# Shaping an antibody Fv against a DNA-packaging protein from Eubacteriales

The site on this DNA-packaging protein from Eubacteriales posed a mixed chemical problem. Its helices presented a nonpolar patch of leucine, methionine and alanine, bordered by polar groups and charges of both signs. The antibody Fv had to cover that patch while accommodating its rim. All structures and outcomes here were computed, and none came from a binding experiment.

Target sequence, possibly one domain of the protein: MSQVEDIRRALRISNDSLDDEIRDTIDAAVLDLRTAGAGRGDVDALTRMAVKLYARWQFDYRGKGEQYRQAYESLKAALSLCPEYREDDGDG

Starting design: VH: EVQLVESGGGLVKPGGSLRLSCAASGFTFSSYWMSWVRQTPEKRLEWVATISSDGSEKYFPDSVQGRFTISRDNAKNSLYLQMNSLRAEDTAVYYCARNIDLKVFNYFDSWGQGTTVTVSS VL: DIVMTQTPLSLSVTPGQPASISCKSSQSDDPLLLVLGINWYLQKPGQSPQLLIYLGALRFSGVPDRFSGSGSGTDFTLKISRVEAEDVGVYYCLQGLLIPFTFGGGTKVEIK

Co-folded model of the target and the binder:
């Protein structure tokens, strides 16, 4: 299952008409996690949950976008402090 | 290192009152939410109260709402639990805990050693 | 209120063997958020509880990598890949998402 299909399911979207926007949203979430220094966990369950929170925030899922924003920011902050998820400042 | 030391436990009759204290050290107390969690004789853990870092928000379960008051003194690095109208079911070991509030998610990353409250005729 | 039900009530484990502890919530309006609100605690004999896992799956500082947490929907699991003598005690799950915060009933782990 593609990550786009996974996020479409998480948003309860029943067709592929928004797949380009979903793909852009996934890319934005991944970039935001990397920028915060939390990019190392790119395929693990917590990183996938972070992308789902980000998407629910951006799409205002069930009108609760602010709650998902706060949850996303909380998870991102925690991951950025966890050695297993931190990217080193290799190019900085 | 984070240290939390509870005091003020003891034996009290039903309907009585007791005030618990928690002395905190090893961290910036005023930056953290704090909680009380109790452990019954049956070893069940029950959340009892939470107070925000500046003391402006206070939360309780229904079982103690109206009977217990939580407070803090950030200048003294101290947390308090005032327990009134005590009942036998309030018998427990009371733990002071540092509550991490990540806006949405809460957990207790540091616990004291506990102080025992016994409510008995 | 969310009721957290732990199973089993007790485990007796041969050293070096895996252990698995289940925690189930009575409800979840938002399974994704609830999973991230799950914590796991260990209370060793004669000690206060200590945090093992938070945000559903993050190990707290100093916790060995043999401990892992997972979950989806209303079902949450703590696994110990190879139980050691120091892992003896009572394990509790906690949901820290919705007030009132509620603990599971505990699972006692012993060495055979």
């Amino acid at each position: 299952m593609s990550q786009v299909e996974d996020i479409r399911r998480a948003l309860r979207i029943s067709n592929d008409s928004l797949d380009d926007e979903i793909r852009d949203t996934i890319d934005a979430a991944v970039l935001d996690l990397r920028t915060a220094g939390a990019g190392r966990g790119d395929v693990d369950a917590l990183t996938r949950m972070a992308v789902k929170l980000y998407a629910r925030w951006q799409f205002d899922y069930r009108g609760k976008g602010e709650q998902y924003r706060q949850a996303y920011e909380s998870l991102k902050a925690a991951l950025s402090l966890c050695p297993e998820y931190r990217e080193d400042d290799g190019d900085g | 290192e984070v240290q939390l030391v509870e005091s003020g436990g003891g034996l009290v009759k039903p309907g009585g009152s007791l005030r618990l204290s928690c002395a905190a050290s090893g961290f910036t107390f005023s930056s953290y939410w704090m909680s009380w969690v109790r452990q019954t004789p049956e070893k069940r853990l029950e959340w009892v109260a939470t107070i925000s870092s500046d003391g402006s928000e206070k939360y309780f379960p229904d079982s103690v709402q109206g009977r217990f008051t939580i407070s803090r003194d950030n200048a003294k690095n101290s947390l308090y639990l005032q327990m009134n109208s005590l009942r036998a079911e309030d018998t427990a070991v009371y733990y002071c805990a540092r509550n991490i509030d990540l806006k949405v998610f809460n957990y207790f990353d540091s616990w004291g050693q506990g102080t025992t409250v016994t409510v008995s005729s | 209120d969310i009721v957290m039900t732990q199973t089993p009530l007790s485990l007796s484990v041969t050293p070096g063997q895996p252990a698995s502890i289940s925690c189930k919530s009575s409800q979840s309006d938002d399974p994704l958020l609830l999973v991230l609100g799950i914590n796991w605690y260990l209370q060793k004999p004669g000690q206060s509880p200590q945090l093992l896992i938070y945000l559903g799956a993050l190990r707290f500082s100093g916790v060995p990598d043999r401990f892992s947490g997972s979950g989806s929907g209303t079902d949450f699991t703590l696994k110990i890949s190879r139980v050691e003598a120091e892992d003896v005690g009572v394990y509790y799950c906690l949901q820290g998402l919705l007030i009132p915060f509620t603990f599971g009933g505990g699972t006692k782990v012993e060495i055979k």

Binder residues are labelled VH or VL and numbered sequentially along each chain; unlabelled residues are the target's.

In the starting model, CDR-L1 covered M49, L53 and L75 and reached R56 and Y68. CDR-L2 lay against L46, A78 and L79 and paired with E84, while CDR-H3 met Q70, A71 and S74. Each step changed the best design so far and was compared with it.

## Step 1: VH V104P and VL D30N/L32G

VH V104P with VL D30N/L32G was predicted to diminish binding sharply. VH V104 had rested on Q70 and A71. VL D30 had formed a salt bridge with R56 and both hydrogen-bonded to and packed against Y68, while VL L32 touched M49, K52, L53 and R56. The variant could not be placed reliably. Removing a charge, deleting a leucine side chain and constraining CDR-H3 could each have contributed.

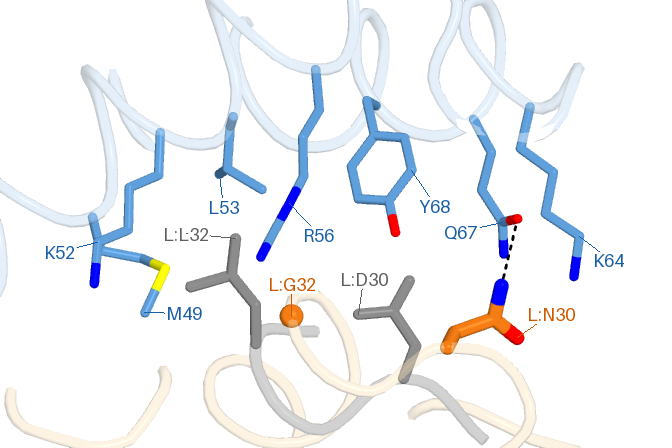
VL D30N/L32G near M49, K52, L53, R56 and Y68, with old side chains gray, new ones orange and target residues blue. Only one of the repeated predictions is pictured each time, with dashes for its possible hydrogen bonds; the description keeps to bonds found in a majority of the models.

## Step 2: VH F105V

Predicted affinity decreased with VH F105V. The CDR-H3 phenylalanine had lain against A71 and S74, whereas valine held no lasting contact, probably for lack of reach. Packing on L75 also passed from VL L36 to VL L55.

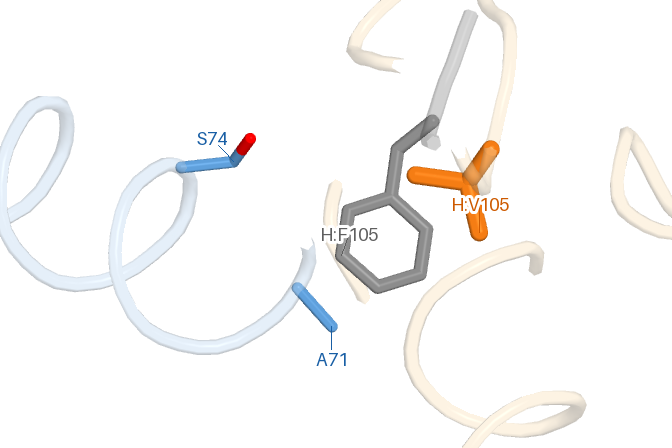
VH F105V beside A71 and S74.

## Step 3: VH S52K/S53D and VL G56L

The combination of VH S52K/S53D and VL G56L was predicted to boost binding. Neither CDR-H2 position engaged the target before or after. In CDR-L2, the new leucine reached M49, where glycine had offered nothing. Added nonpolar burial was a plausible cause, although the changes were not tested separately. All were carried forward.

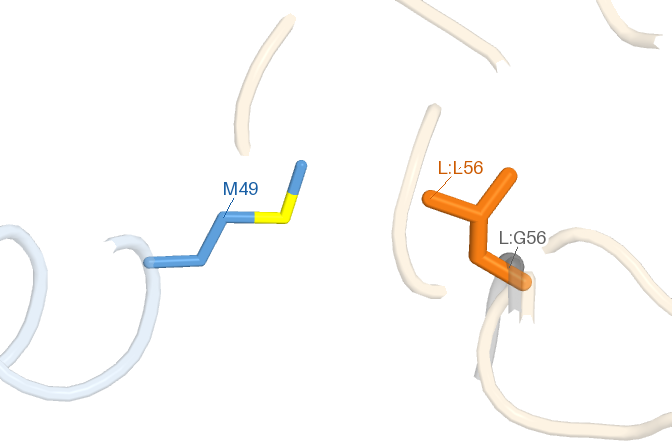
VL G56L next to M49.

## Step 4: VH D101N and VL L56G/I99E

VH D101N plus VL L56G/I99E was predicted to bind worse. VH D101 in CDR-H3 had a hydrogen bond to S74 in the best design so far, which asparagine did not keep. Restoring glycine at VL 56 removed the M49 contact, and VL 99 in CDR-L3 remained off the target. Either loss could have mattered.

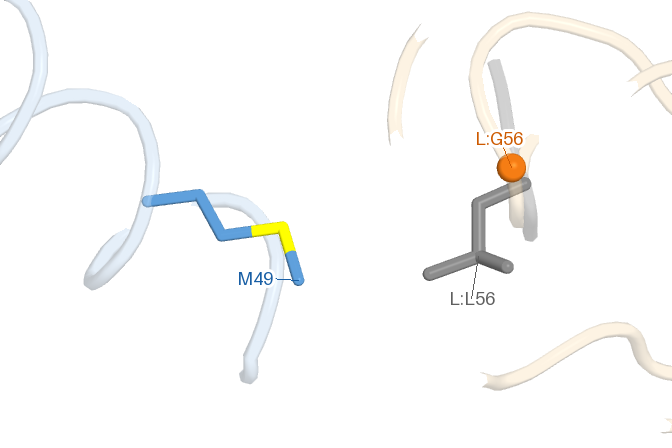
VL L56G next to M49.

## Step 5: VL L33D/L36Y

VL L33D/L36Y was predicted to be strongly deleterious. Within CDR-L1, VL L33 had leaned on Q67 and Y68, and VL L36 on M49, L53 and L75. No trustworthy binding pose emerged. Aspartate is costly to bury and tyrosine may have crowded the nonpolar patch, but their effects could not be separated.

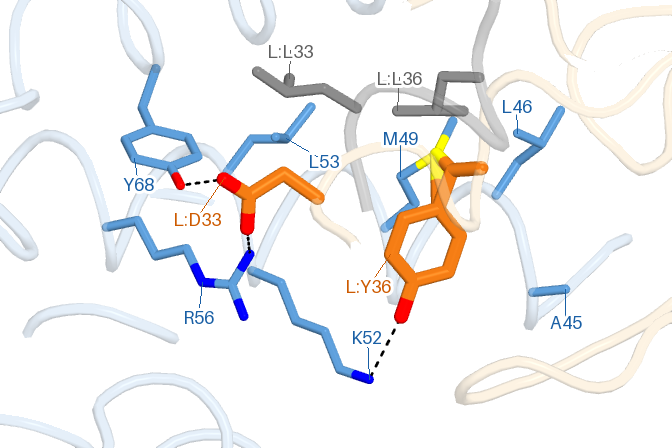
VL L33D/L36Y with L46, M49, L53 and Y68 among the surrounding target residues.

## Step 6: VH D101T

With VH D101T alone, predicted affinity decreased steeply. Threonine, like asparagine earlier, lost the hydrogen bond to S74, and a new contact between VH K103 and Q70 did not compensate. A carboxylate may suit the serine hydroxyl or help shape CDR-H3, though the contacts hardly explained so large a drop.

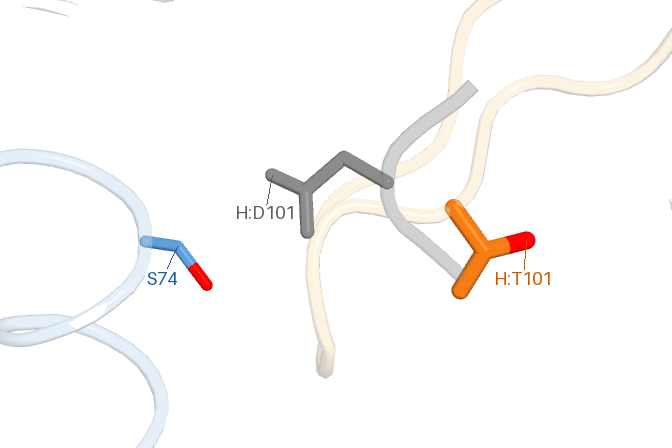
VH D101T beside S74.

## Step 7: VL L98E/I99R

VL L98E/I99R was predicted to be beneficial. These CDR-L3 positions had no persistent target contact in either form. Elsewhere, packing appeared between VH L102 and S74, VH K103 and Q70, and VL L56 and L46. The effect was presumably indirect, perhaps through a shift in neighbouring loops. Both changes were kept.

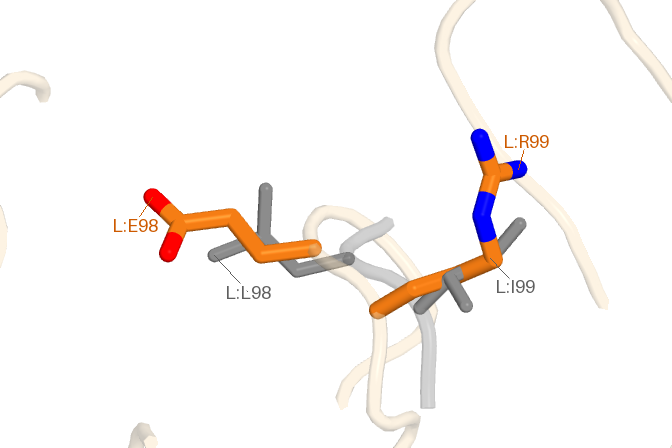
VL L98E/I99R, with no target residue close enough to be drawn.

## Step 8: VL D30W/L33S/L36V

The VL D30W/L33S/L36V variant was far inferior by the score, and its placement was uncertain. Tryptophan could not supply the charge that had paired with R56. Serine and valine offered less surface than the leucines that had covered Q67 and Y68, and M49, L53 and L75. The disruption to CDR-L1 could not be assigned to any one change.

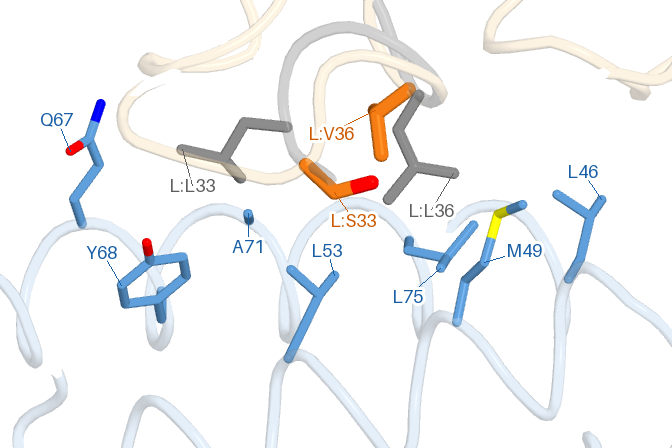
VL L33S/L36V laid onto the earlier design's pose, near M49, L53, Q67, Y68 and L75.

## Step 9: VH K103H and VL D30V

Together, VH K103H and VL D30V were predicted to diminish binding. Histidine gave up the lysine's contact with Q70. Valine touched K64 but lost the aspartate's links to R56 and Y68. A nonpolar contact was probably a poor exchange for a salt bridge and hydrogen bond, though the VH change may have shared the cost.

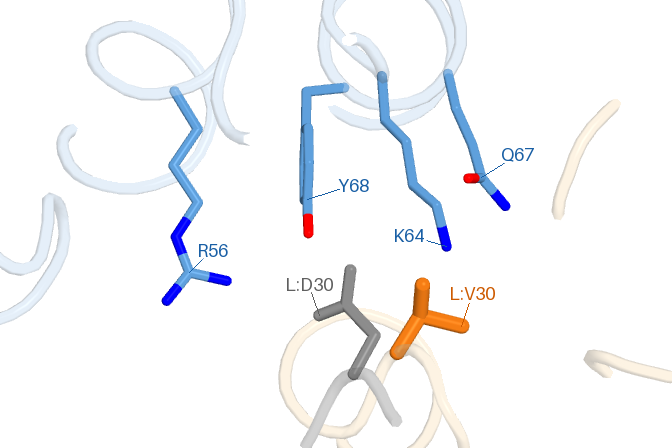
VL D30V among R56, K64, Q67 and Y68.

## Step 10: VH K103L and VL L32F/Y54W

Predicted affinity decreased for VH K103L with VL L32F/Y54W. Leucine still met Q70, and phenylalanine retained M49, K52, L53 and R56. The framework tryptophan reached A78, where tyrosine had only grazed C82. However, VL D30 lost its salt bridge to R56, and VL L56 left L46 and M49. The larger rings may have displaced these neighbours.

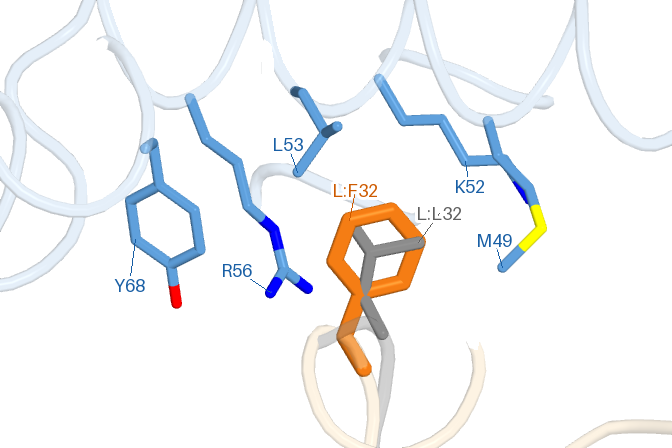
VL L32F against M49, K52, L53, R56 and Y68.

## Step 11: VL L32M/L36V

VL L32M/L36V was predicted to bind worse. Methionine kept the leucine's partners, but the shorter valine held only M49, losing L53 and L75. VL L56 also came away from M49. Thinner coverage of the nonpolar patch was the likely cost, although methionine was not tested alone.

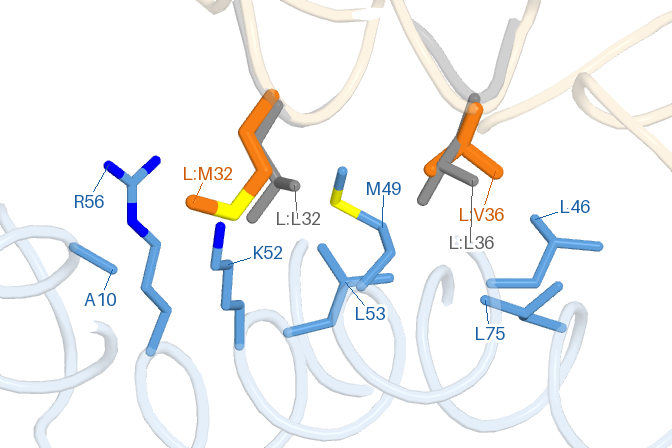
VL L32M/L36V around M49, K52, L53, R56 and L75.

## Step 12: VH W33Y

VH W33Y was predicted to be neutral. Neither aromatic residue at this CDR-H1 position stayed in contact with the target, consistent with the lack of effect. Tryptophan was retained.

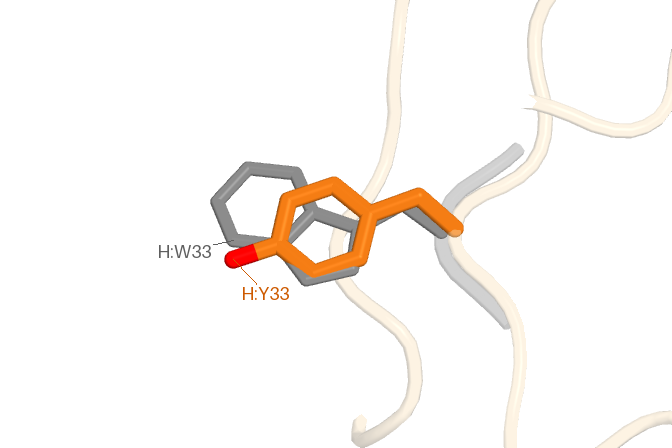
VH W33Y, with no target residue near enough to be drawn.

## Step 13: VL R59E

The charge reversal VL R59E was predicted to diminish binding greatly. The CDR-L2 arginine had formed a salt bridge with E84, and the variant had no dependable pose. Glutamate would replace that attraction with repulsion, a likely explanation since nothing else was changed.

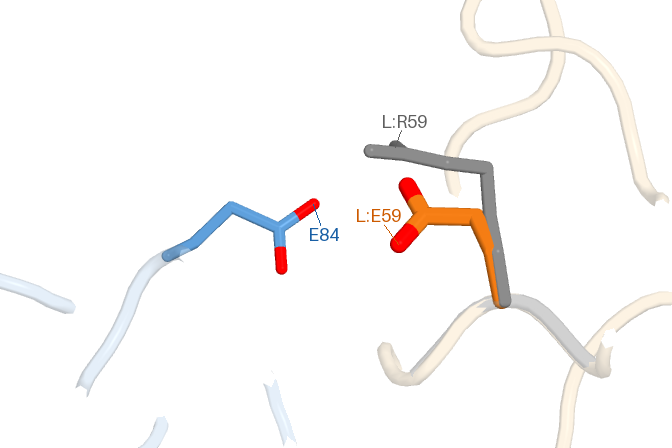
VL R59E laid onto the earlier design's pose, beside E84.

## Step 14: VL V35Q

Predicted affinity increased with VL V35Q. Both residues packed against M49 from CDR-L1, so the contacts did not explain the gain. Glutamine might touch methionine with its methylene groups while leaving its amide in water. The change was carried forward.

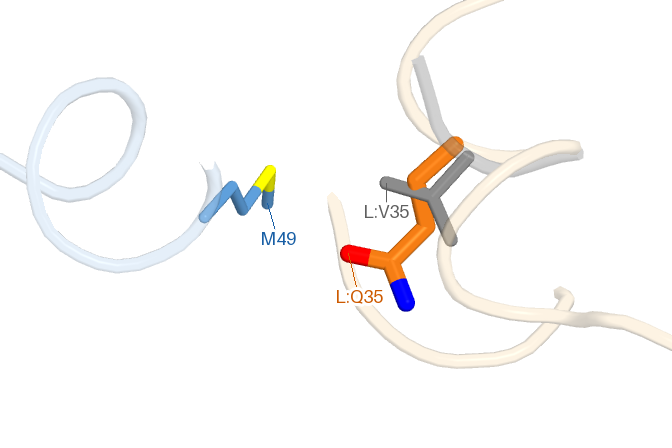
VL V35Q next to M49.

## Step 15: VH K103Q and VL A57Y

VH K103Q paired with VL A57Y was inferior by the score. Glutamine only brushed Q70 and S74, where lysine had packed on Q70. The CDR-L2 tyrosine added A45 to the alanine's L46 contact, but VL L56 lost M49, VL L58 lost A78, and VH L102 no longer packed against S74. The ring may have lifted its neighbours away, although the VH change could also have contributed.

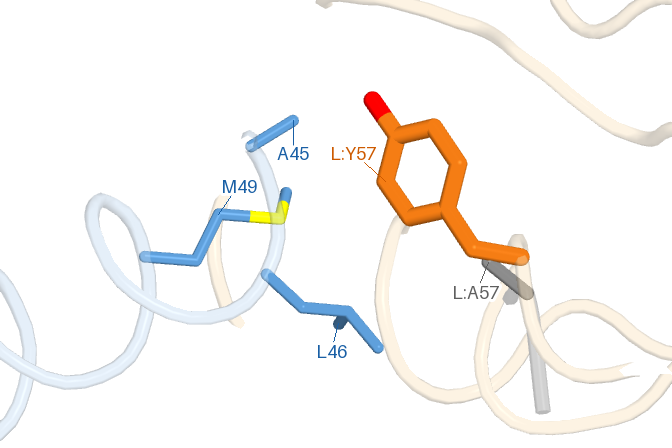
VL A57Y near A45, L46 and M49.

## Step 16: VH W33Y

Tried again on the design now carrying VL Q35, VH W33Y left predicted affinity essentially unchanged. The position still lay outside the interface, and tryptophan stayed.

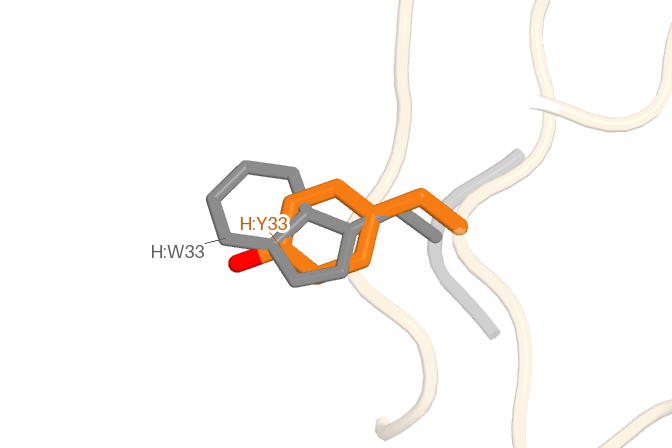
VH W33Y, again with no target residue within drawing range.

## Step 17: VL L32Q

VL L32Q was predicted to bind much worse. Glutamine kept R56 but lost M49, K52 and L53, and VL L58 came off A78. Phenylalanine and methionine had preserved the leucine's partners, suggesting that this position needed a nonpolar side chain to lie against M49, L53 and the aliphatic stem of K52.

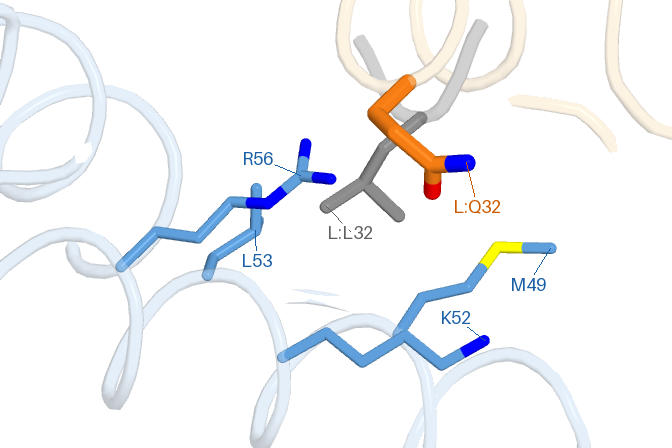
VL L32Q among M49, K52, L53 and R56.

## The resulting design

The best design overall came from step 14 and carried VH S52K/S53D and VL V35Q/G56L/L98E/I99R. It was far superior to the start by the score, and its interface was modelled with confidence.

Final design: VH: EVQLVESGGGLVKPGGSLRLSCAASGFTFSSYWMSWVRQTPEKRLEWVATIKDDGSEKYFPDSVQGRFTISRDNAKNSLYLQMNSLRAEDTAVYYCARNIDLKVFNYFDSWGQGTTVTVSS VL: DIVMTQTPLSLSVTPGQPASISCKSSQSDDPLLLQLGINWYLQKPGQSPQLLIYLLALRFSGVPDRFSGSGSGTDFTLKISRVEAEDVGVYYCLQGLERPFTFGGGTKVEIK

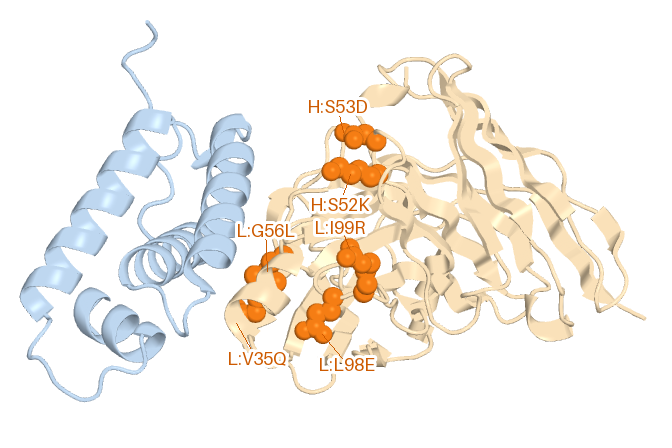
The whole final complex, with the target pale blue, the binder pale orange and side chains that differ from the start as orange spheres.

## What the predictions favor against this target

The predictions favored leucine-sized nonpolar side chains over the central patch: VL L32 and VL L36 around M49 and L53, VL L56 on M49, and VL L58 on L46, A78, L79 and C82. VL L33 covered Q67 and Y68. Next to M49, VL 35 did better with glutamine than with valine.

At the rim, they favored complementary charges, with VL D30 facing R56 and Y68 and VL R59 facing E84. Along Q70, A71 and S74, CDR-H3 packed through VH residues 102 to 105, with phenylalanine preferred to valine at VH 105. Aspartate was preferred at VH 101, even though its S74 bond was not a steady feature of the final model.

The clearest things to avoid were an acid at VL 59, glutamine at VL 32, threonine at VH 101 and valine at VH 105. Variants that replaced VL D30, VL L33 or VL L36, or put larger rings at VL 32, 54 or 57, were also predicted to bind worse, though always alongside other changes. A new contact was generally not favored when established ones were lost with it.